# Substitutions in a nanobody against a sulfurtransferase

Target, a sulfurtransferase from Oceanospirillaceae: MAKHDKTMTKAITLEVDNDGFLLNHFNWNEDIAQQLAENEGIDLTQNHWQLIHLIRQFYQEFDISPAMRPLTKYIKLHLGPEQASSIYLMQLFPQSPAKYLAKIAGLPRPENCL

Starting nanobody: QLQLVESGGGLVQAGGSLRLSCTASGSATVWGWFRQGPGKEREFVAVIFGRSGTTYYVDSVKGRFTISRDNAKNTLYLQMNSLKSEDTAVYYCAAEKYDDSDEIYWGKGTRVTVSS

Modelled complex:
């Protein structure tokens, strides 16, 4: 479970696993999201925040972090086809958009087989 | 199936210019360039949306690189100016379609080497 050996940052303490995922996703807030993004070298813009809140909405509805296909379908439904582009998402969340978006949104690691 | 073929790579001195081309076997709705430097993961460079014409660039190339396309020829371009040694990479063309395909189609890549 969470350990007392917490990473000291400014006014907040992060308890994350070895891959940087928040151990207790129910303790997430936007200040924690900012710190998670800084740890990944990502500067959050309004386009990032739009997606962060949307994936947390997905999680509230389906009780699971979306893999890439459910993620892009959900984005397309709620925001539109340009925002659902995998190329566009890689511009915001390099390498693995579903993984890094879930991480910064304080959600569990998405399943790789989905 | 969408096939993409890049061309235009080569050896160029720092400060120089190069234009990459990518010819597609059909149309797409989103086009991009990615690059992979030695020992690094493939990284995003630029994207252009076919309908809106909106573009985005990675910060390290903004102001130096321009993505564009010729719809009639199904050809994507990357104009690279003020090249730096860190731009040395294999450059990949990428494309997507709106038709609920979530697959990115990739070219084989073209090598760009920037010498001092």
């Amino acid at each position: 479970m969470a350990k007392h050996d917490k990473t000291m940052t400014k006014a907040i303490t992060l308890e994350v696993d070895n891959d940087g995922f928040l151990l207790n996703h129910f303790n997430w807030n936007e200040d924690i999201a900012q710190q998670l993004a800084e740890n990944e070298g990502i500067d959050l813009t309004q386009n990032h925040w739009q997606l962060i809140h949307l994936i947390r909405q997905f999680y509230q509805e389906f009780d699971i972090s979306p893999a890439m296909r459910p993620l892009t379908k959900y984005i397309k439904l709620h925001l539109g086809p340009e925002q659902a582009s995998s190329i566009y998402l890689m511009q915001l969340f390099p390498q693995s958009p579903a993984k890094y978006l879930a991480k910064i949104a304080g959600l569990p690691r998405p399943e790789n087989c989905l | 199936q969408l096939q993409l073929v890049e061309s235009g790579g080569g050896l160029v001195q720092a400060g120089g210019s190069l234009r990459l081309s990518c010819t597609a076997s059909g149309s797409a709705t989103v086009w991009g360039w990615f690059r992979q430097g030695p020992g690094k993961e493939r990284e995003f460079v630029a994207v252009i949306f076919g309908r809106s014409g909106t573009t985005y660039y990675v910060d390290s190339v903004k102001g130096r690189f321009t993505i564009s396309r010729d719809n009639a020829k199904n050809t994507l371009y990357l104009q690279m100016n003020s090249l730096k040694s860190e731009d040395t990479a294999v450059y990949y063309c990428a494309a997507e379609k709106y038709d609920d395909s979530d697959e990115i189609y990739w070219g084989k890549g073209t090598r760009v080497t920037v010498s001092s």

The site is largely helical and centres on target residues 81 to 91. The nanobody's V30, F34, F44, V47 and I104 surround target I87, while F49 and Y56 rest against target Y88. In its third binding loop, CDR3, E96 hydrogen-bonds to target S85, S86 and I87, and D102 forms a salt bridge with target R69.

Numbering runs sequentially along each chain, not by an antibody scheme, and residues belong to the nanobody unless marked as the target's. Every structure and binding effect here is computed rather than measured.

## S52L/E96Y

Problem: In which direction does S52L/E96Y push predicted binding?

Solution: Sharply downward from the starting design. S52 in CDR2 normally hydrogen-bonds to target E82, and E96 to target S85 and the backbone of target S86 and I87. The candidate cannot be placed reliably. Losing these polar links is a plausible cause, though either substitution could be responsible.

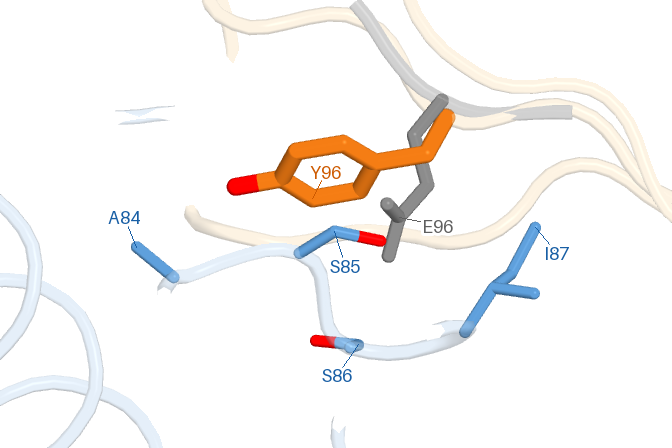
E96Y overlaid on the earlier pose, with the old side chain gray, the new one orange and target A84, S85, S86 and I87 blue. Only one of the repeated predictions is pictured each time, with dashes for its possible hydrogen bonds; the discussion ignores those that don't recur across predictions.

## F49L/S101L

Problem: Does F49L/S101L make the nanobody bind the target better?

Solution: Yes, predicted binding goes up. L49 keeps the phenylalanine's contacts with target E82 and Y88. In CDR3, where serine has no steady partner, L101 lies against target P81 and A84, and its backbone hydrogen-bonds to target S86. This added surface may explain the gain, but neither substitution is tested alone. Both carry forward into the best design so far.

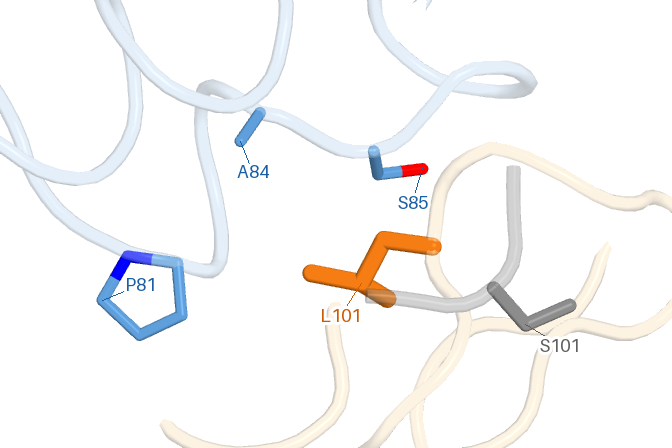
S101L beside target P81, A84 and S85, with the old nanobody overlaid on the new pose.

## L49D/R51S

Problem: Does the L49D/R51S candidate hold on to the target more tightly?

Solution: Seemingly not; its modelled grip loosens greatly. Before the change, L49 touches target E82 and Y88, and R51 meets target E82 through packing and a backbone hydrogen bond. Afterward, no dependable pose emerges. An aspartate near the target's glutamate could be repelled, although the pair leaves the cause open.

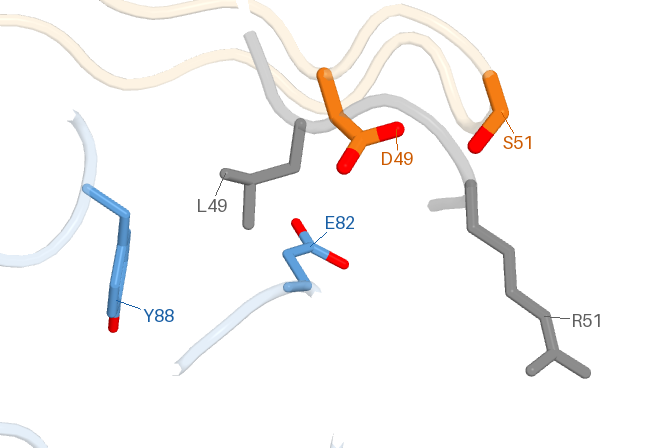
L49D/R51S with target E82 and Y88.

## G50S/L101W

Problem: If you try G50S/L101W, what outcome for binding would you anticipate?

Solution: A predicted decline. S50 gains a backbone hydrogen bond to target E82, and Y56 gains a bond to target N47. However, W101 keeps none of leucine's contacts with target P81, A84 and S86. Tryptophan may be too bulky to settle in the same place.

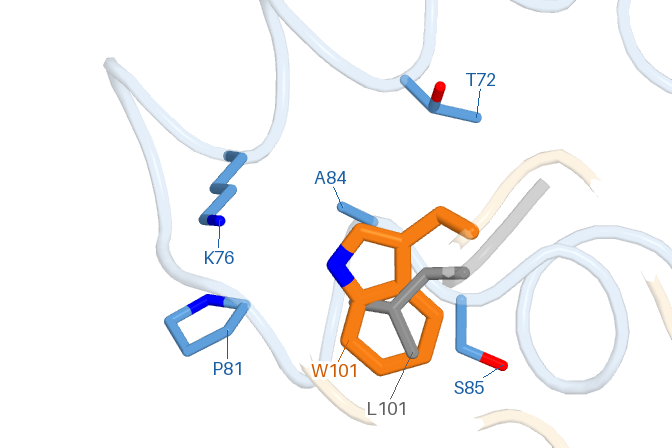
L101W with target T72, K76, P81, A84 and S85.

## L49N/Y56Q

Problem: In which direction does L49N/Y56Q push binding?

Solution: Downward, by prediction. Q56, just past CDR2, still touches target Y88 and Q91 and adds a hydrogen bond to the latter. N49 loses target Y88 and only grazes target E82, to which S52 also loses a bond. The new polar link apparently cannot make up for these losses.

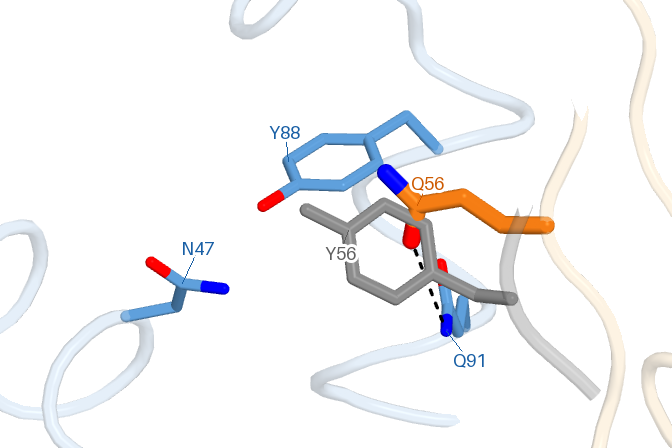
Y56Q with target N47, Y88 and Q91.

## E96Y/D102T

Problem: Does E96Y/D102T improve binding?

Solution: No, it is predicted to bind far worse. Two CDR3 acids go at once: E96, which bonds to target S85, S86 and I87, and D102, which pairs with target R69. Neither replacement carries a charge, a possible cause, but the pose is too uncertain to show new contacts.

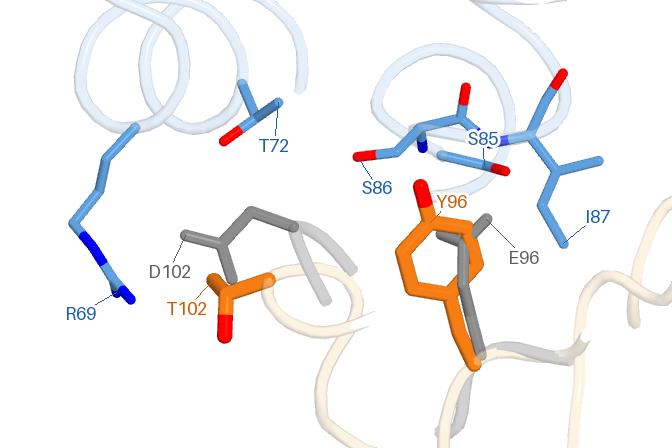
E96Y/D102T overlaid on the earlier pose, near target R69, T72, S85, S86 and I87.

## Y56L/I104L

Problem: Does the Y56L/I104L candidate grip the target more tightly?

Solution: Seemingly not; its computed hold weakens. L56 keeps target Y88 but loses target Q91. L104 keeps target I87 but loses target S86, with which L101 also gives up a backbone-to-backbone bond. W106 newly reaches target M90. Both positions stay hydrophobic, so side-chain shape probably matters at one or both.

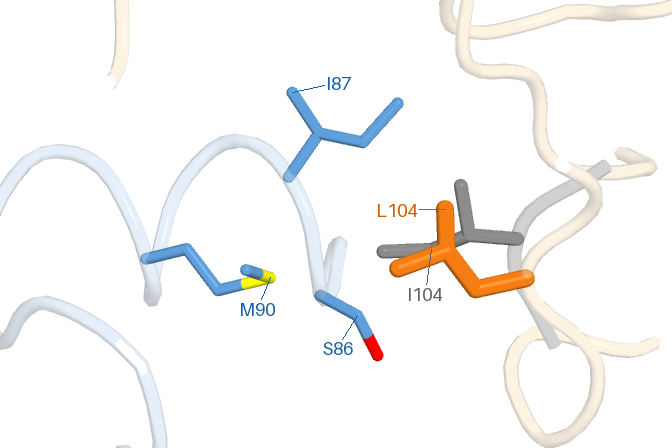
I104L with target S86, I87 and M90.

## V30I/R51H

Problem: What would you anticipate for binding with V30I/R51H?

Solution: Essentially no predicted change. I30 in CDR1 touches target S85 and I87 just as valine does. H51 preserves arginine's packing and backbone hydrogen bond with target E82, a bond that needs no particular side chain. Neither substitution is kept.

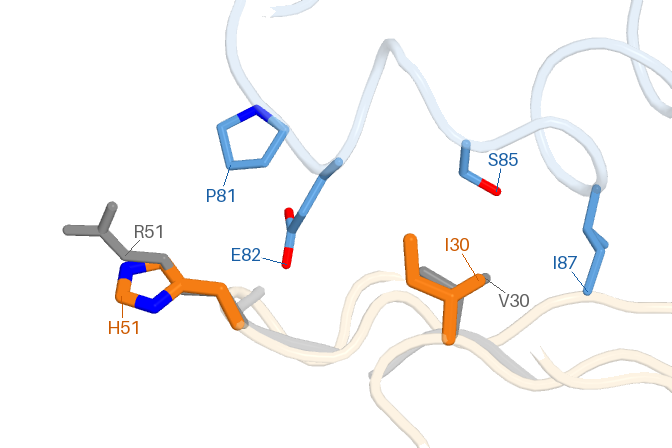
V30I/R51H with target P81, E82, S85 and I87.

## V47Y/S52Y

Problem: Which way does V47Y/S52Y move binding?

Solution: Steeply downward in the prediction. V47, just before CDR2, sits against target I87, while S52 bonds to target E82 through both backbone and side chain. With two tyrosines, no convincing complex appears. Large rings may crowd one or both of these spaces.

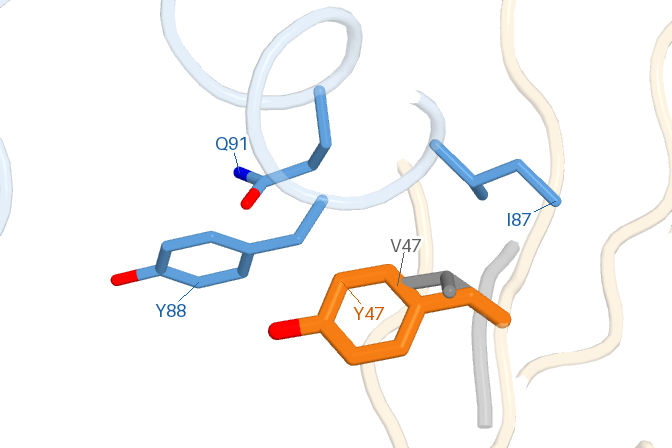
V47Y with target I87, Y88 and Q91.

## Y56S/E96Y

Problem: Does Y56S/E96Y make the nanobody bind better?

Solution: No, expected binding falls a long way. Serine removes the ring that covers target Y88 and Q91, and tyrosine replaces the carboxylate engaging target S85, S86 and I87. No trustworthy pose results. E96Y has now fared badly with three different partners, which suggests that position 96 suits tyrosine poorly.

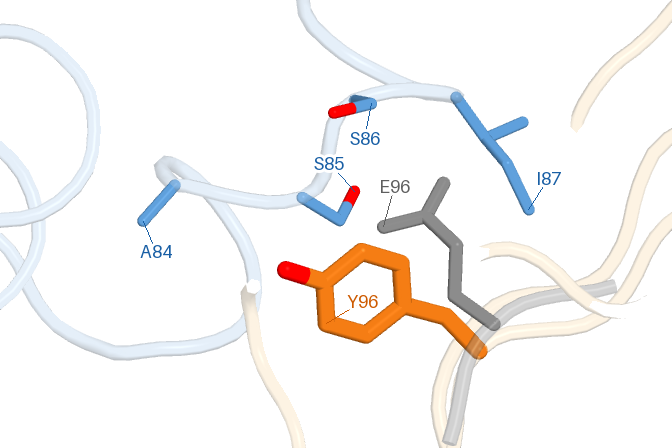
E96Y with target A84, S85, S86 and I87.

## E96I/D102S

Problem: Does the E96I/D102S candidate hold on more firmly?

Solution: Seemingly not; its predicted grip is much looser. Its placement is uncertain, so only the old contacts offer clues. Isoleucine's side chain cannot reproduce the hydrogen bonds from E96 to target S85, S86 and I87, and serine cannot form D102's salt bridge with target R69.

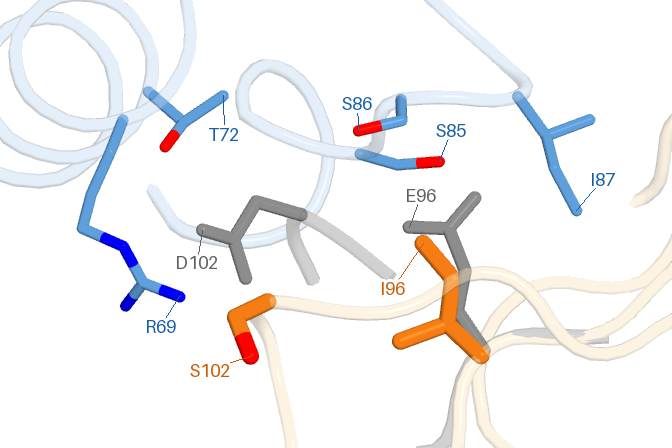
E96I/D102S overlaid on the earlier pose, near target R69, T72, S85, S86 and I87.

## Y56W/D102N

Problem: If you try Y56W/D102N, what do you expect for binding?

Solution: A computed decline. W56 retains tyrosine's contacts with target Y88 and Q91. N102 touches and hydrogen-bonds to target R69 and T72, but the salt bridge is gone. A neutral amide may be a poorer partner for arginine, though the larger ring at 56 could also contribute.

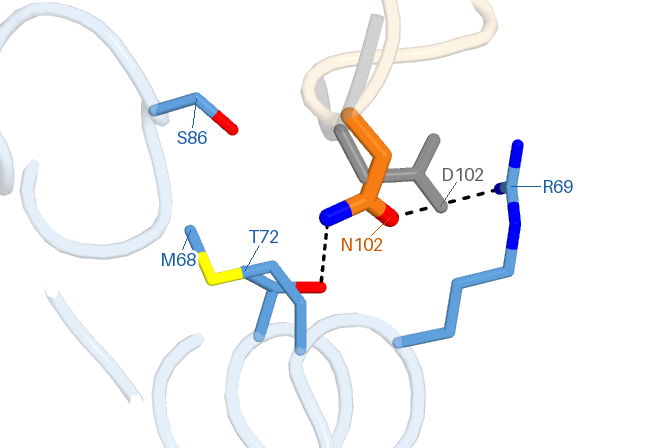
D102N with target M68, R69, T72 and S86.

## R51K/I104Q

Problem: In which direction does R51K/I104Q push binding?

Solution: Far downward, as modelled. R51 contacts target E82, and I104 lies against target S86 and I87; their replacements cannot be located with confidence. Lysine preserves the charge at 51, so the likelier difficulty is polar glutamine beside the nonpolar target I87.

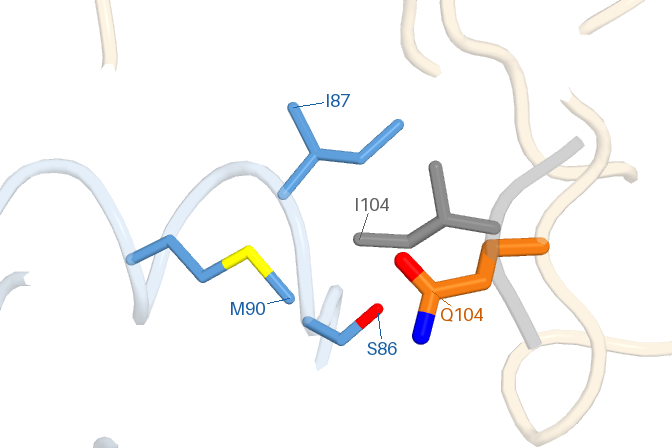
I104Q with target S86, I87 and M90.

## R51S/E103R

Problem: Does R51S/E103R give better binding?

Solution: Yes, predicted binding rises. S51 keeps the backbone bond to target E82 and trades arginine's packing for a side-chain hydrogen bond. Y98 gains packing against target K76. Position 103 has no steady contact before or after, so contacts do not explain any effect of its charge reversal.

Both substitutions join the best design so far. Since R51S is tolerated here, L49D looks the likelier problem in L49D/R51S.

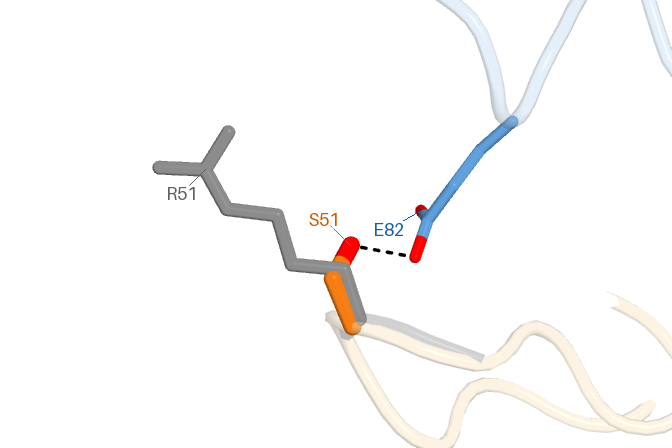
R51S with target E82.

## E96N/D99S

Problem: Does the E96N/D99S candidate hold the target more tightly?

Solution: Seemingly yes, according to the prediction. N96 preserves the hydrogen bonds to target S85 and the backbone of target S86 and I87, and exchanges packing on target S86 for another hydrogen bond. This suggests that the position needs suitable bonding groups more than a negative charge. Neither residue at 99 has a steady contact.

Elsewhere, T29 reaches target P81, L101 reaches target K76 and Y56 bonds to target N47. S51 loses its side-chain bond to target E82, and D100 a salt bridge with target R69. The gain belongs to the pair, and this candidate becomes the best design so far.

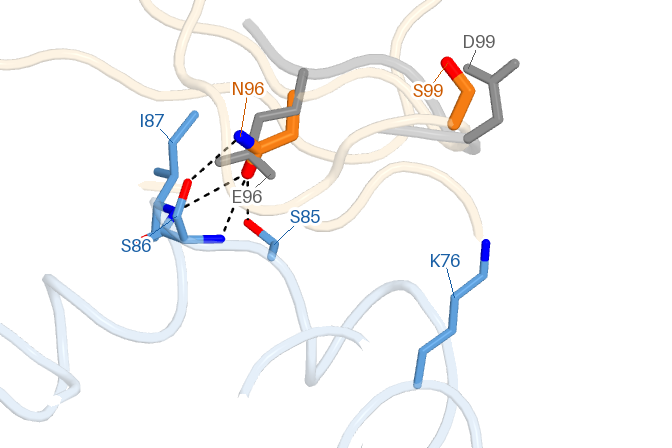
E96N/D99S with target K76, S85, S86 and I87.

## V47S/Y98Q

Problem: What outcome for binding would you anticipate from V47S/Y98Q?

Solution: A predicted drop. V47 touches target I87 and Q91, whereas serine only brushes the former. Y98 covers target K76 and P81, with a backbone bond to the lysine, while glutamine scarcely reaches either. L49 also loses target Y88, and Y56 its bond to target N47. The smaller polar side chains probably offer too little packing surface.

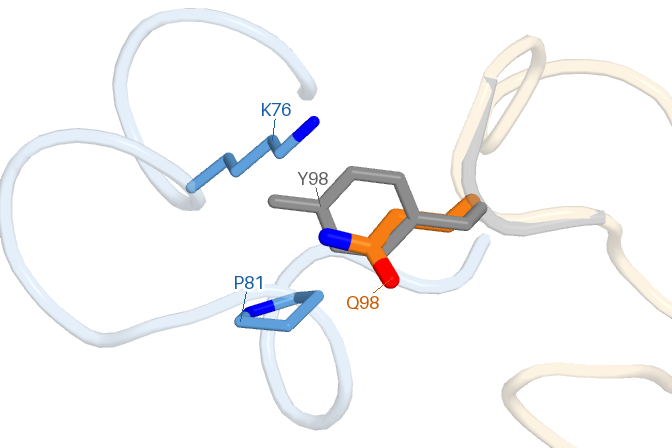
Y98Q with target K76 and P81.

## L101P/R103D

Problem: Which way does L101P/R103D push binding?

Solution: Downward, as computed. P101 retains the backbone bonds to target S86, but its packing shrinks from target K76, P81, A84 and S85 to the alanine alone. T29 loses target P81 and D102 its backbone bond to target S86, while V30 gains target E82. Proline's shorter reach may be the cause. Position 103 only skims target S86 either way, though its charge could matter.

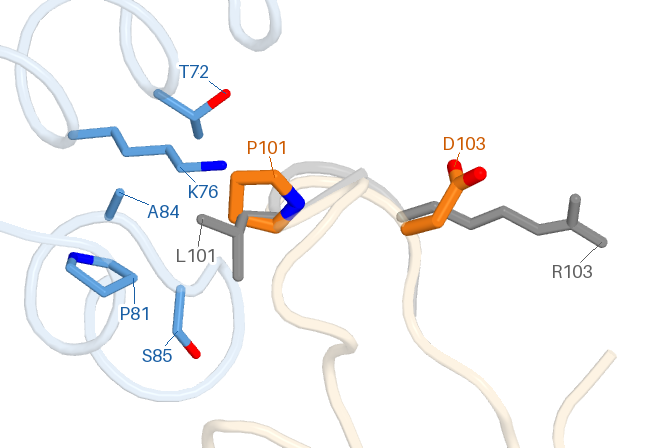
L101P/R103D with target T72, K76, P81, A84 and S85.

## L49V/Y56R

Problem: Does L49V/Y56R make the nanobody bind better?

Solution: No, it is predicted to bind worse. V49 keeps target E82 and R56 keeps target Q91, but both let go of target Y88. Hydrogen bonds from position 56 to target N47, and from G50 and S52 to target E82, also disappear. New contacts from R42 to target Q95 and D102 to target M68 apparently do not compensate.

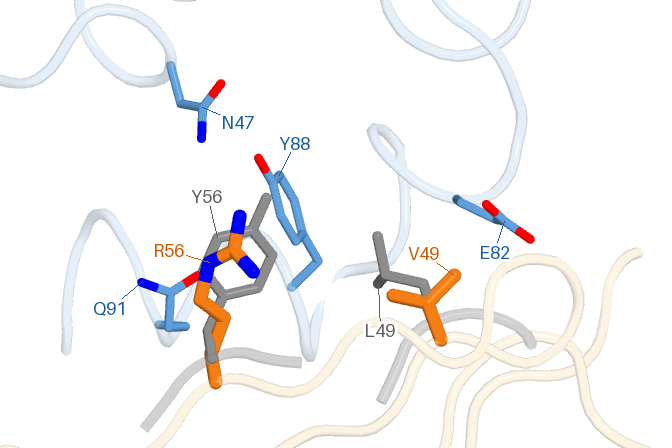
L49V/Y56R with target N47, E82, Y88 and Q91.

## The resulting design

The best design overall carries F49L/R51S/E96N/D99S/S101L/E103R. It is predicted to bind far better than the start, and its interface is modelled with confidence.

Final nanobody: QLQLVESGGGLVQAGGSLRLSCTASGSATVWGWFRQGPGKEREFVAVILGSSGTTYYVDSVKGRFTISRDNAKNTLYLQMNSLKSEDTAVYYCAANKYSDLDRIYWGKGTRVTVSS

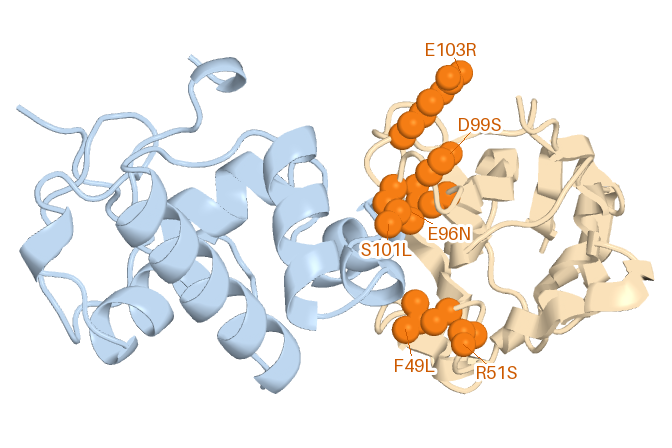
The whole final complex, with the target pale blue, the nanobody pale orange and side chains that differ from the start as orange spheres.

## What this target wants from a binder

The predictions favor a nonpolar surround for target I87, supplied by V30, F34, V47, A94 and I104, with L49 and Y56 covering target Y88. Around target K76 and P81, they favor an aromatic ring at 98 and a medium-sized aliphatic side chain at 101.

They also favor three polar attachments: a hydrogen-bonding side chain such as N96 at target S85, S86 and I87, an acid at 102 facing target R69, and the backbone of residues 50 to 52, helped by the S52 hydroxyl, at target E82. Position 51 accepts arginine, histidine or serine.

Because the substitutions come in pairs, what to avoid is an inference. The predictions point away from tyrosine or isoleucine at 96, neutral residues at 102, tryptophan or proline at 101, and large rings at 47 or 52. They likewise disfavor polar replacements at 47, 49 and 104, and loss of the tyrosines at 56 and 98.